The target is the IrrE N-terminal-like domain-containing protein from Clostridium, shown here as a sequence that may be one domain of it: MNIKQEKRARNWAYEKLIGIVELINAYKKGVQDKHELADYLGVTEVFLEEAISYYHSKYGVNYRIDNYVVYFDPLAILEIF
The starting binder is a nanobody, numbered sequentially along the chain shown: QVQLQESGGGLVQPGGSLRLSCAASGSISPRYIPGWYRQTPGNQRELVATISSGGNTLYADSLKGRFTISRENAENTVYLQMNSLKPEDTAIYYCKYTDSDSALGRPNYWGQGTQVTVSS

A model of the two together, with the target as the first chain:
């Protein structure tokens, strides 16, 4: 497997295991810190950090979905309404 | 333990300008995300603008480029320049401070609000 194929597979895993909707669900459930967030998502903290960095590179500073804004550096969720 | 003090509101005629200020004091997070929200009677607070620690801005679509958010990090102050004001902009404007050093942006702090009234 070449480097491009490995990167594509890793990016797929980030989106599969750490969905933006699941980040919003964690926020709504009152998740307090990075350790708790990683546990909620069923991943390591390192994998979580890599996935957030991936989303930052893909979407830029923030991503708007429904009535939420998700910031990726650092990770934060703001309600619009 | 963050205290937010808003200023700069008032009565202005349509087409006029106002500059709102929000000074933050207390235990200020180095990575906070300040912003402005507004509320009209009978409605929920709505986002007006935010600005990240790196200077990246986000505006509500309804503003159509009439408002500019900026920040002075040395004084922990955020500004909202409001130009070409319309009666529809009449609202209480609130400063909000989102602490981004914790997961998912908690806790949140709100200012007391400053009234902006646009009327002929």
């Amino acid at each position: 497997m070449n480097i491009k194929q490995e990167k594509r597979a890793r990016n797929w895993a980030y989106e599969k295991l750490i969905g933006i909707v699941e980040l919003i669900n964690a926020y709504k459930k009152g998740v307090q810190d990075k350790h708790e967030l990683a546990d909620y998502l069923g991943v390591t903290e390192v994998f979580l950090e890599e996935a957030i960095s991936y989303y930052h590179s893909k979407y830029g500073v923030n991503y708007r979905i429904d009535n939420y804004v998700v910031y990726f550096d650092p990770l934060a969720i703001l309600e619009i309404f | 333990q963050v205290q937010l003090q808003e200023s700069g509101g008032g009565l202005v005629q349509p087409g006029g300008s106002l500059r709102l200020s929000c000074a933050a004091s207390g235990s200020i997070s180095p990575r906070y995300i300040p912003g402005w929200y507004r509320q009209t009677p009978g409605n929920q607070r709505e986002l007006v603008a935010t600005i990240s620690s790196g200077g990246n801005t986000l505006y509500a679509d309804s503003l159509k480029g009439r408002f500019t958010i900026s920040r002075e990090n040395a004084e922990n102050t955020v500004y909202l320049q409001m130009n070409s004001l319309k009666p529809e902009d009449t609202a209480i404007y609130y400063c909000k401070y989102t602490d981004s050093d914790s997961a998912l942006g908690r806790p949140n702090y709100w200012g007391q609000g400053t009234q902006v009234t646009v009327s002929s």
Every structure and every verdict on binding below is computed from a modelled interface, not measured in a laboratory.

The first round makes one swap, R31K, in the nanobody's first binding loop, CDR1. The starting design has no trustworthy modelled pose, so what Arg31 touches can't be said.

Predicted binding is essentially unchanged, and the starting design remains the incumbent. Lys31 has no reliable pose either. Both side chains are long and positively charged, which may be why the model hardly separates them.

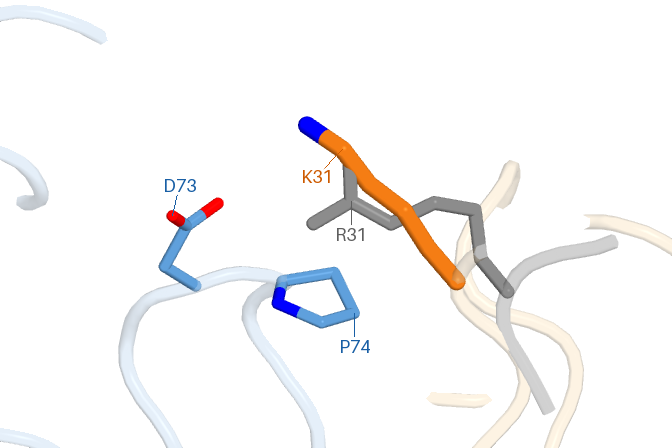
R31K, with the old side chain in gray, the new one in orange and the target's Asp73 and Pro74 in blue. These views use one predicted model apiece and draw its polar contacts as dashes; the text counts only contacts that most of the models share.

The next round combines R31K with L58K in CDR2 and L104N in CDR3. The incumbent's contacts are still unknown at all three positions.

Predicted binding is weaker, so the incumbent stays. No dependable pose appears. R31K alone is neutral, so the loss probably involves L58K, L104N or both; each replaces an oily side chain with a charged or polar one.

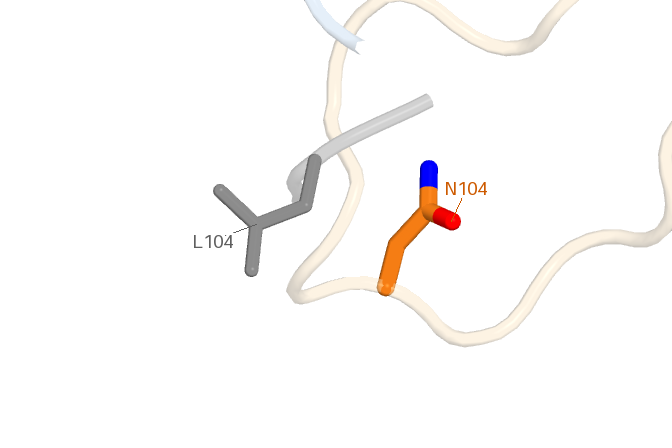
L104N, with the old binder laid onto the new pose and no target residue close enough to be drawn.

Now come two swaps on the starting design: L58F in CDR2 and S100N in CDR3. Neither old residue has a contact that can be trusted.

The pair is more likely to bind, by the model, and becomes the incumbent. A usable pose emerges. Phe58 lies against the target's Arg64 and Val69, while the Asn100 side chain hydrogen-bonds to the backbone of target Leu75 and rests on Ala76. The broad aromatic ring plausibly suits its patch, but the round can't divide credit between the swaps.

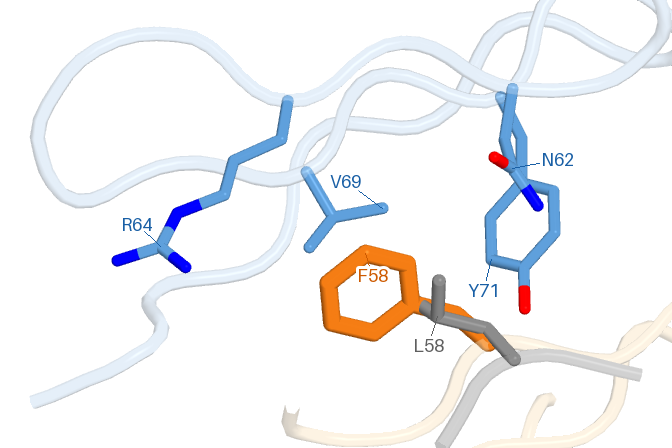
L58F beside the target's Asn62, Arg64, Val69 and Tyr71.

This round joins T57N in CDR2 to L104N in CDR3. In the incumbent, Thr57 hydrogen-bonds through its backbone to target Asn62. Leu104 sits among the target's Tyr27, Leu37, Leu75 and Ile77.

Affinity is expected to fall sharply, and the incumbent holds. The confident pose is gone, so no new contacts can be read. Polar Asn104 is probably a poor replacement for leucine in such oily surroundings, though T57N may contribute.

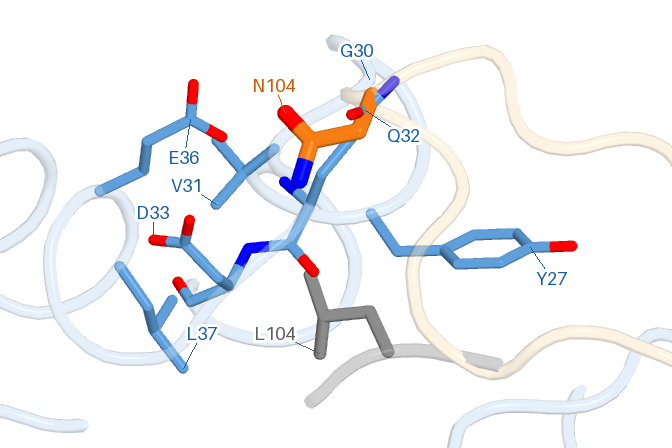
L104N, laid onto the earlier design's pose, near the target's Tyr27, Gly30, Val31, Gln32, Asp33, Glu36 and Leu37.

A single CDR3 swap follows, R106Y. The Arg106 side chain hydrogen-bonds to the backbone of target Tyr27 and also lies against that residue.

The model predicts weaker binding, and the incumbent is kept. Tyr106 leaves Tyr27 and leans on target Gln32 instead. Elsewhere, binder Ile33 and Thr50 gain contacts with target Tyr71, while Glu46 loses Phe81 and Asn56 loses a backbone hydrogen bond to Tyr71. The missing hydrogen bond to Tyr27 may account for part of the drop.

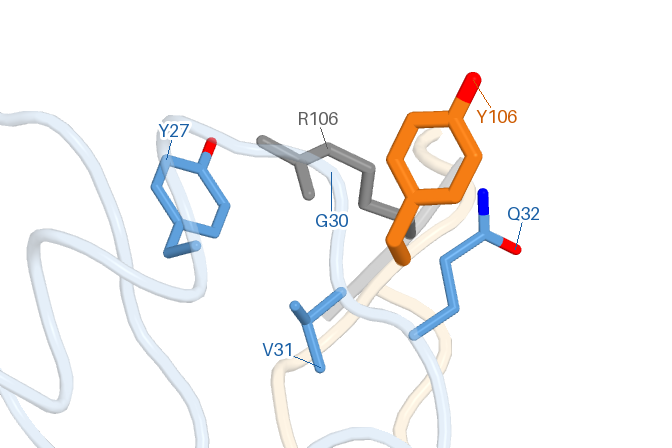
R106Y near the target's Tyr27, Gly30, Val31 and Gln32.

Next is S52N, alone, in CDR2. Ser52 packs against target Tyr71.

This swap is expected to enhance affinity by a large margin, and it enters the incumbent. Asn52 keeps the contact with Tyr71, and its side chain adds a hydrogen bond to the backbone of target Asp73. Around it, Thr50 now hydrogen-bonds to Tyr71, and Leu104 reaches target Gln32 and Asp33. The longer, polar side chain likely helps by making that extra bond.

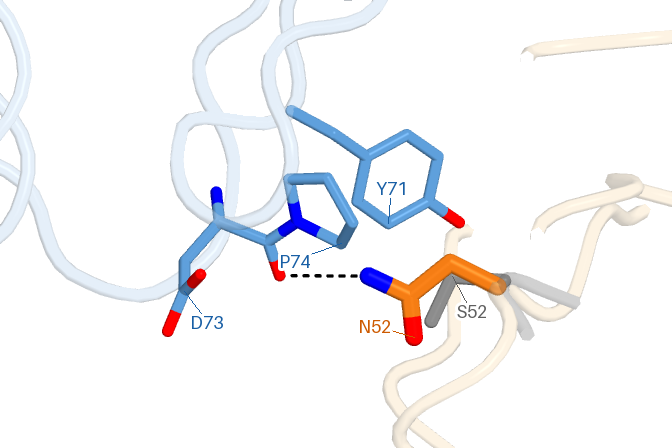
S52N beside the target's Tyr71, Asp73 and Pro74.

R31K is tried again, this time with a pose to inspect. Arg31 rests on target Pro74.

Predicted binding barely moves, and the incumbent is retained. Lys31 makes no lasting contact with the target here. Binder Ile33 picks up target Leu78, while Leu104 gives up Leu75. Perhaps the contact with Pro74 contributes little, since losing it costs nothing noticeable.

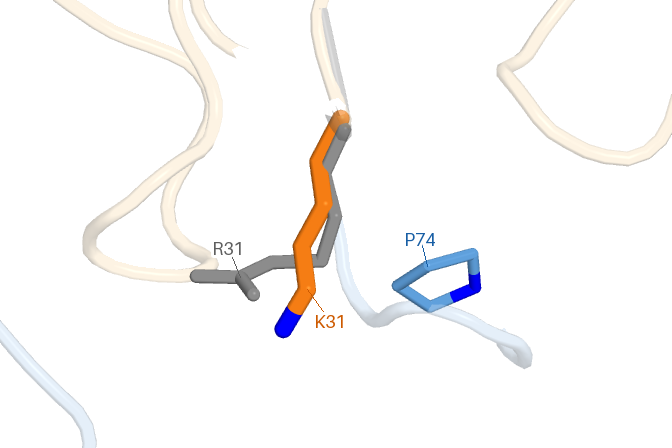
R31K beside the target's Pro74.

The following round tests F58R by itself. Phe58 packs against the target's Asn62, Arg64 and Val69, and its backbone hydrogen-bonds to Tyr71.

The variant is much less likely to bind, by the model, so the incumbent survives. Its pose can't be trusted. Arginine loses the aromatic ring and places positive charge near the target's own Arg64, a likely source of repulsion.

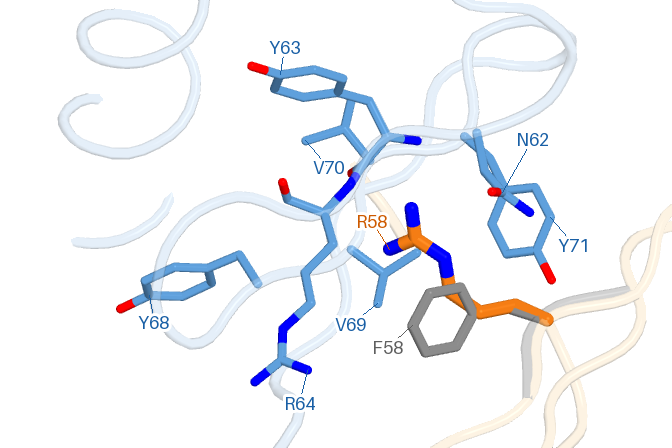
F58R, laid onto the earlier design's pose, near the target's Asn62, Tyr63, Arg64, Tyr68, Val69, Val70 and Tyr71.

Four swaps now arrive together: R31K in CDR1, and D101K, S102R and R106G in CDR3. Arg31 touches target Pro74, Asp101 has no stable partner, Ser102 packs on target Asp33, and Arg106 holds Tyr27 as before.

Predicted binding is stronger, and all four swaps are carried forward. Lys31 keeps Pro74, and Lys101 still touches nothing consistently. Arg102 packs on target Gln32 and hydrogen-bonds to it, whereas Gly106 gives up Tyr27. Binder Asp61 also gains a salt bridge with target Arg64. Arg102's longer, polar side chain may repay what Gly106 gives away, but no single swap can be credited.

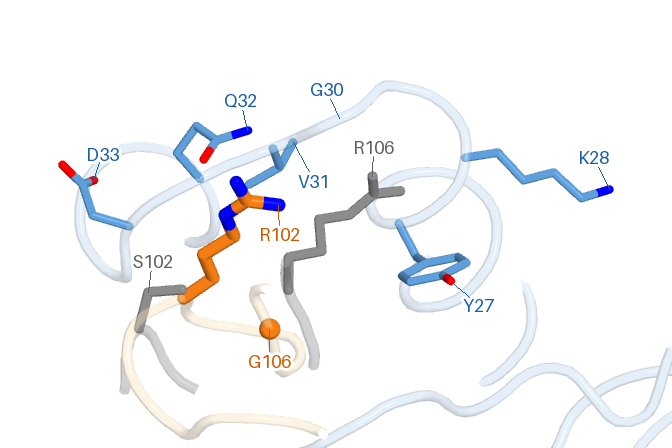
S102R and R106G near the target's Tyr27, Lys28, Gly30, Val31, Gln32 and Asp33.

Another set of four touches CDR1 and CDR2: K31R, I51F, N52D and T57V. Lys31 packs on target Pro74, Ile51 only grazes Tyr71, Asn52 contacts Tyr71 and hydrogen-bonds to the backbone of Asp73, and Thr57 uses its backbone to bond with Asn62.

The combination is expected to reduce affinity severely, and the incumbent stands. No dependable pose remains. Asp52 would bring negative charge close to the target's negative Asp73, one plausible problem, but the round doesn't isolate it.

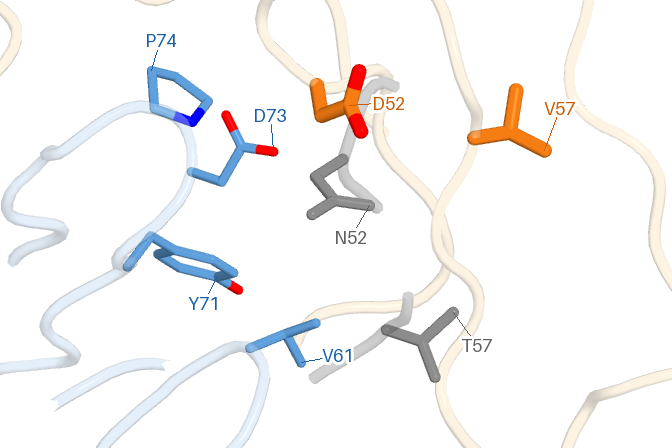
N52D and T57V near the target's Val61, Tyr71, Asp73 and Pro74.

N108H is a lone swap near the end of CDR3. Asn108 has no steady contact with the target.

Predicted binding is weaker, and the incumbent is unchanged. His108 makes no steady contact either. Binder Ile33 and Thr50 stop packing on Tyr71 and Asn100 leaves Pro74, yet Asn56, Asn100 and Leu104 each gain a contact elsewhere. This mixed exchange doesn't clearly explain the result.

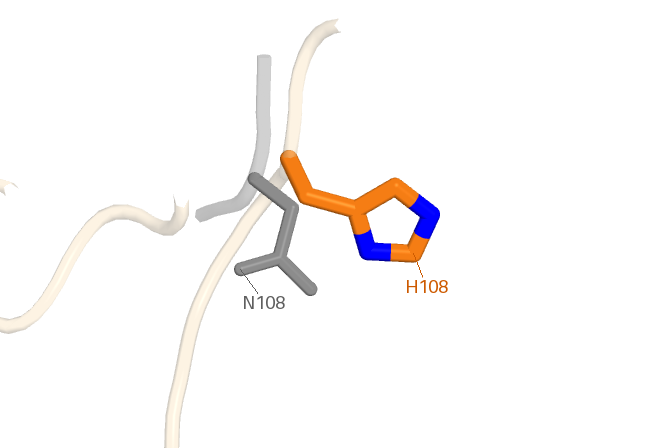
N108H, with no target residue close enough to be drawn.

Two CDR3 swaps come next, R102Y and L104F. Arg102 packs on target Gln32 and hydrogen-bonds to it. Leu104 sits among Ala26, Tyr27, Leu37, Leu75 and Ile77, with a backbone-to-backbone hydrogen bond to Ile77.

The pair is less likely to bind, by the model, and does not displace the incumbent. Tyr102 still lies on Gln32 but loses the hydrogen bond, a possible cost. Phe104 keeps all of leucine's contacts and adds target Leu23 and Val31, so extra oily contact doesn't rescue the combination.

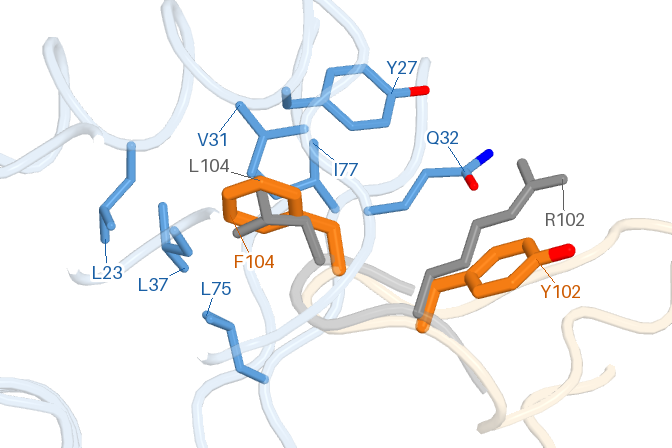
L104F and R102Y near the target's Leu23, Tyr27, Val31, Gln32, Leu37, Leu75 and Ile77.

This round spans three loops with I33V, F58R and N100S. Ile33 packs on target Tyr71 and Leu78, Phe58 on Asn62, Arg64 and Val69, and Asn100 on Pro74.

Predicted binding is far weaker, so the incumbent remains. The pose is again unreliable. F58R had the same effect alone in an earlier background, so positive charge near Arg64 is a reasonable suspect, while the other two swaps stay unresolved.

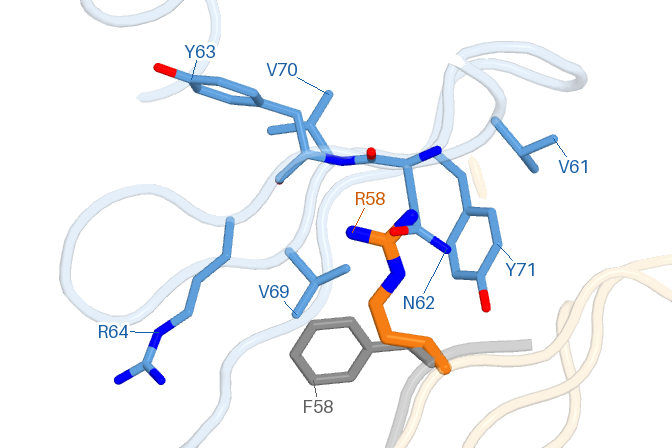
F58R, laid onto the earlier design's pose, near the target's Val61, Asn62, Tyr63, Arg64, Val69, Val70 and Tyr71.

T98N and G105V are paired in CDR3. Thr98 lightly brushes target Leu78, and Gly105 does the same with Leu75 and Ala76.

Affinity is expected to drop steeply, and the incumbent is kept. Oddly, both new residues gain contact: Asn98 packs on Leu78 and Val105 on Tyr27. Binder Ala103, however, loses its backbone hydrogen bond with Gln32 and its packing on Asp33. Valine's added bulk may disturb this tight stretch, but the contacts don't settle the matter.

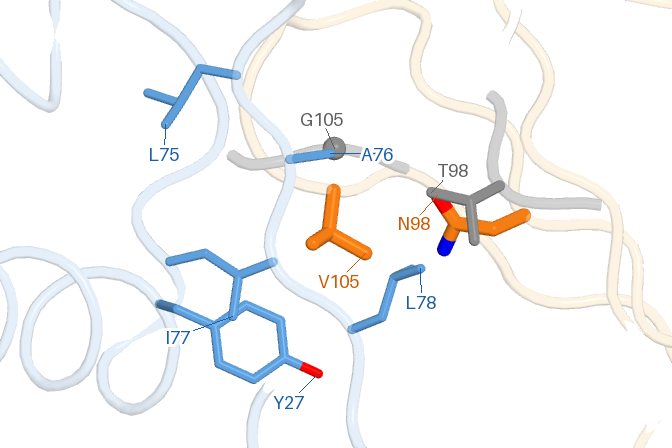
G105V and T98N near the target's Tyr27, Leu75, Ala76, Ile77 and Leu78.

Three swaps follow: N56D and F58Y in CDR2, and L104R in CDR3. Asn56 packs on target Val61, Phe58 on Asn62, Arg64 and Val69, and Leu104 fills its oily site around Tyr27 and Ile77.

The trio is much less likely to bind, by the model, leaving the incumbent in place. The whole pose shifts. Tyr58 keeps phenylalanine's packing and adds hydrogen bonds, and Asp56 gains Tyr71. Arg104, though, abandons the oily site for Gln32. Its charge fits those surroundings poorly, a likely but unisolated cause.

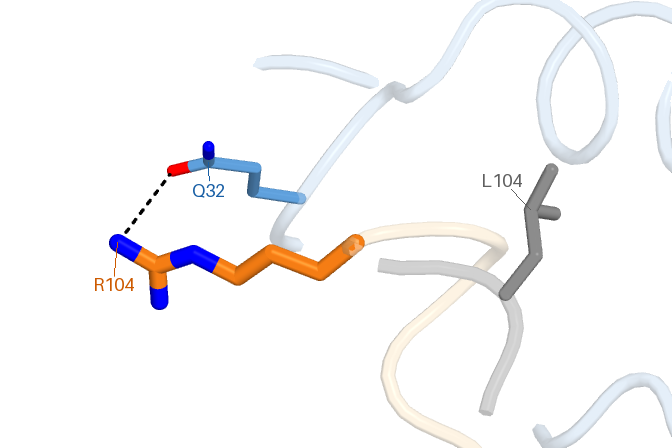
L104R, with the old binder laid onto the new pose, near the target's Gln32.

P30S changes one CDR1 residue. Pro30 has no steady contact with the target.

Predicted binding holds level, and the incumbent is not replaced. Ser30 also lacks a steady contact. Asn56 gains a backbone hydrogen bond to target Tyr71, without a visible benefit. Position 30 probably lies too far from the target to matter much.

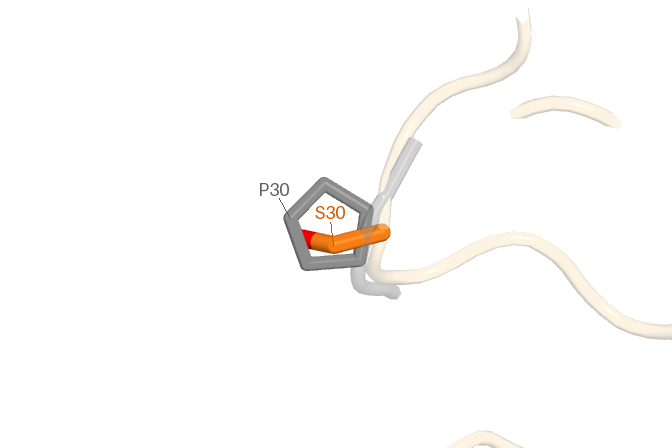
P30S, with no target residue close enough to be drawn.

This round brings together P34M in CDR1 with N100S and N108H in CDR3. Pro34 and Asn108 have no steady contacts, while Asn100 packs on target Pro74.

Predicted binding is stronger, and the three swaps join the incumbent. Met34 still touches nothing steadily, Ser100 keeps Pro74, and His108 just reaches Leu78. Lys31 gains target Asp73, and Gly105 forms a backbone-to-backbone hydrogen bond with Leu75, although Tyr37, Glu46 and Thr50 each lose a contact. N108H was unfavorable alone, so its effect seems to depend on its companions; the contacts don't show which swap helps.

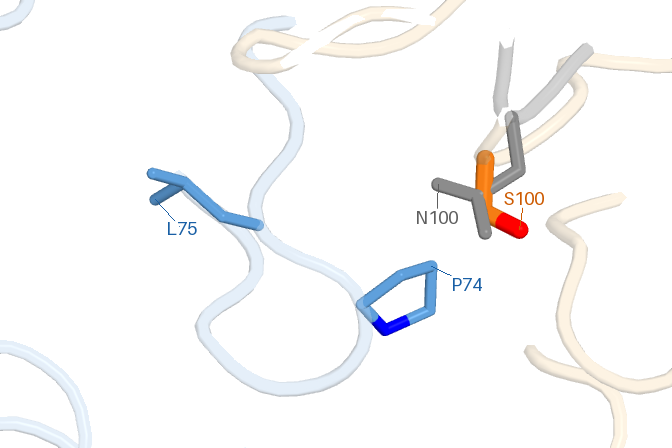
N100S beside the target's Pro74 and Leu75.

That last incumbent is the overall best, with a confident modelled interface and far stronger predicted binding than the starting design: QVQLQESGGGLVQPGGSLRLSCAASGSISPKYIMGWYRQTPGNQRELVATINSGGNTFYADSLKGRFTISRENAENTVYLQMNSLKPEDTAIYYCKYTDSKRALGGPHYWGQGTQVTVSS

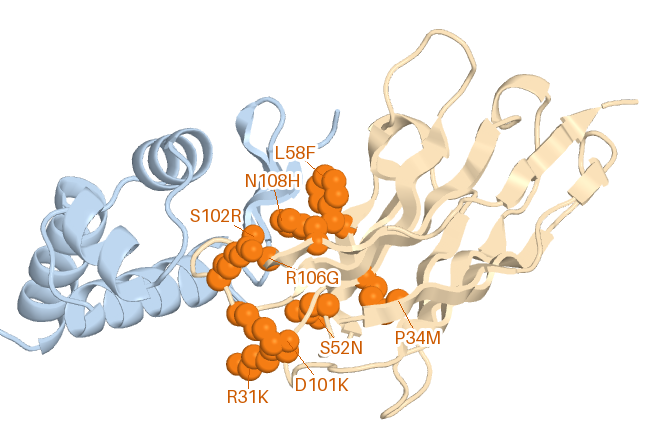
The whole final complex, with the target in pale blue, the binder in pale orange and the side chains that differ from the start as orange spheres.

What the predictions favor is an oily anchor framed by well-placed polar contacts. Binder position 104 supplies the anchor, and leucine suits the target's pocket of Ala26, Tyr27, Leu37, Leu75 and Ile77. Asparagine and arginine appear there only in losing combinations, and so does the larger phenylalanine, so the case for leucine is consistent but never isolated.

Position 58 favors phenylalanine against Asn62, Arg64 and Val69. Arginine there is the clearest thing to avoid, since it fails even alone. Lysine and tyrosine also sit in weaker designs, but always with other swaps.

Position 52 wants asparagine, which touches Tyr71 and bonds to the backbone of Asp73. It clearly beats serine in the model, and aspartate is suspect. At position 102, arginine suits Gln32, though its benefit was never separated out. At position 31, lysine and arginine look interchangeable when compared directly; the final Lys31 forms a salt bridge with Asp73.

Ile33 and Thr50 support the contact with Tyr71, and Asp61 pairs with Arg64. Thr57, Leu47, Ala103 and Gly105 bond through their backbones, so loop shape deserves protection there, and a bulkier residue at 105 is a risk.

Some positions depend on context. Tyrosine at 106 is unfavorable alone, yet glycine is accepted within a better combination. Histidine at 108 does worse alone but belongs to the final design, and position 100 carries either asparagine or serine in improved designs. Such swaps are best judged together with their neighbors.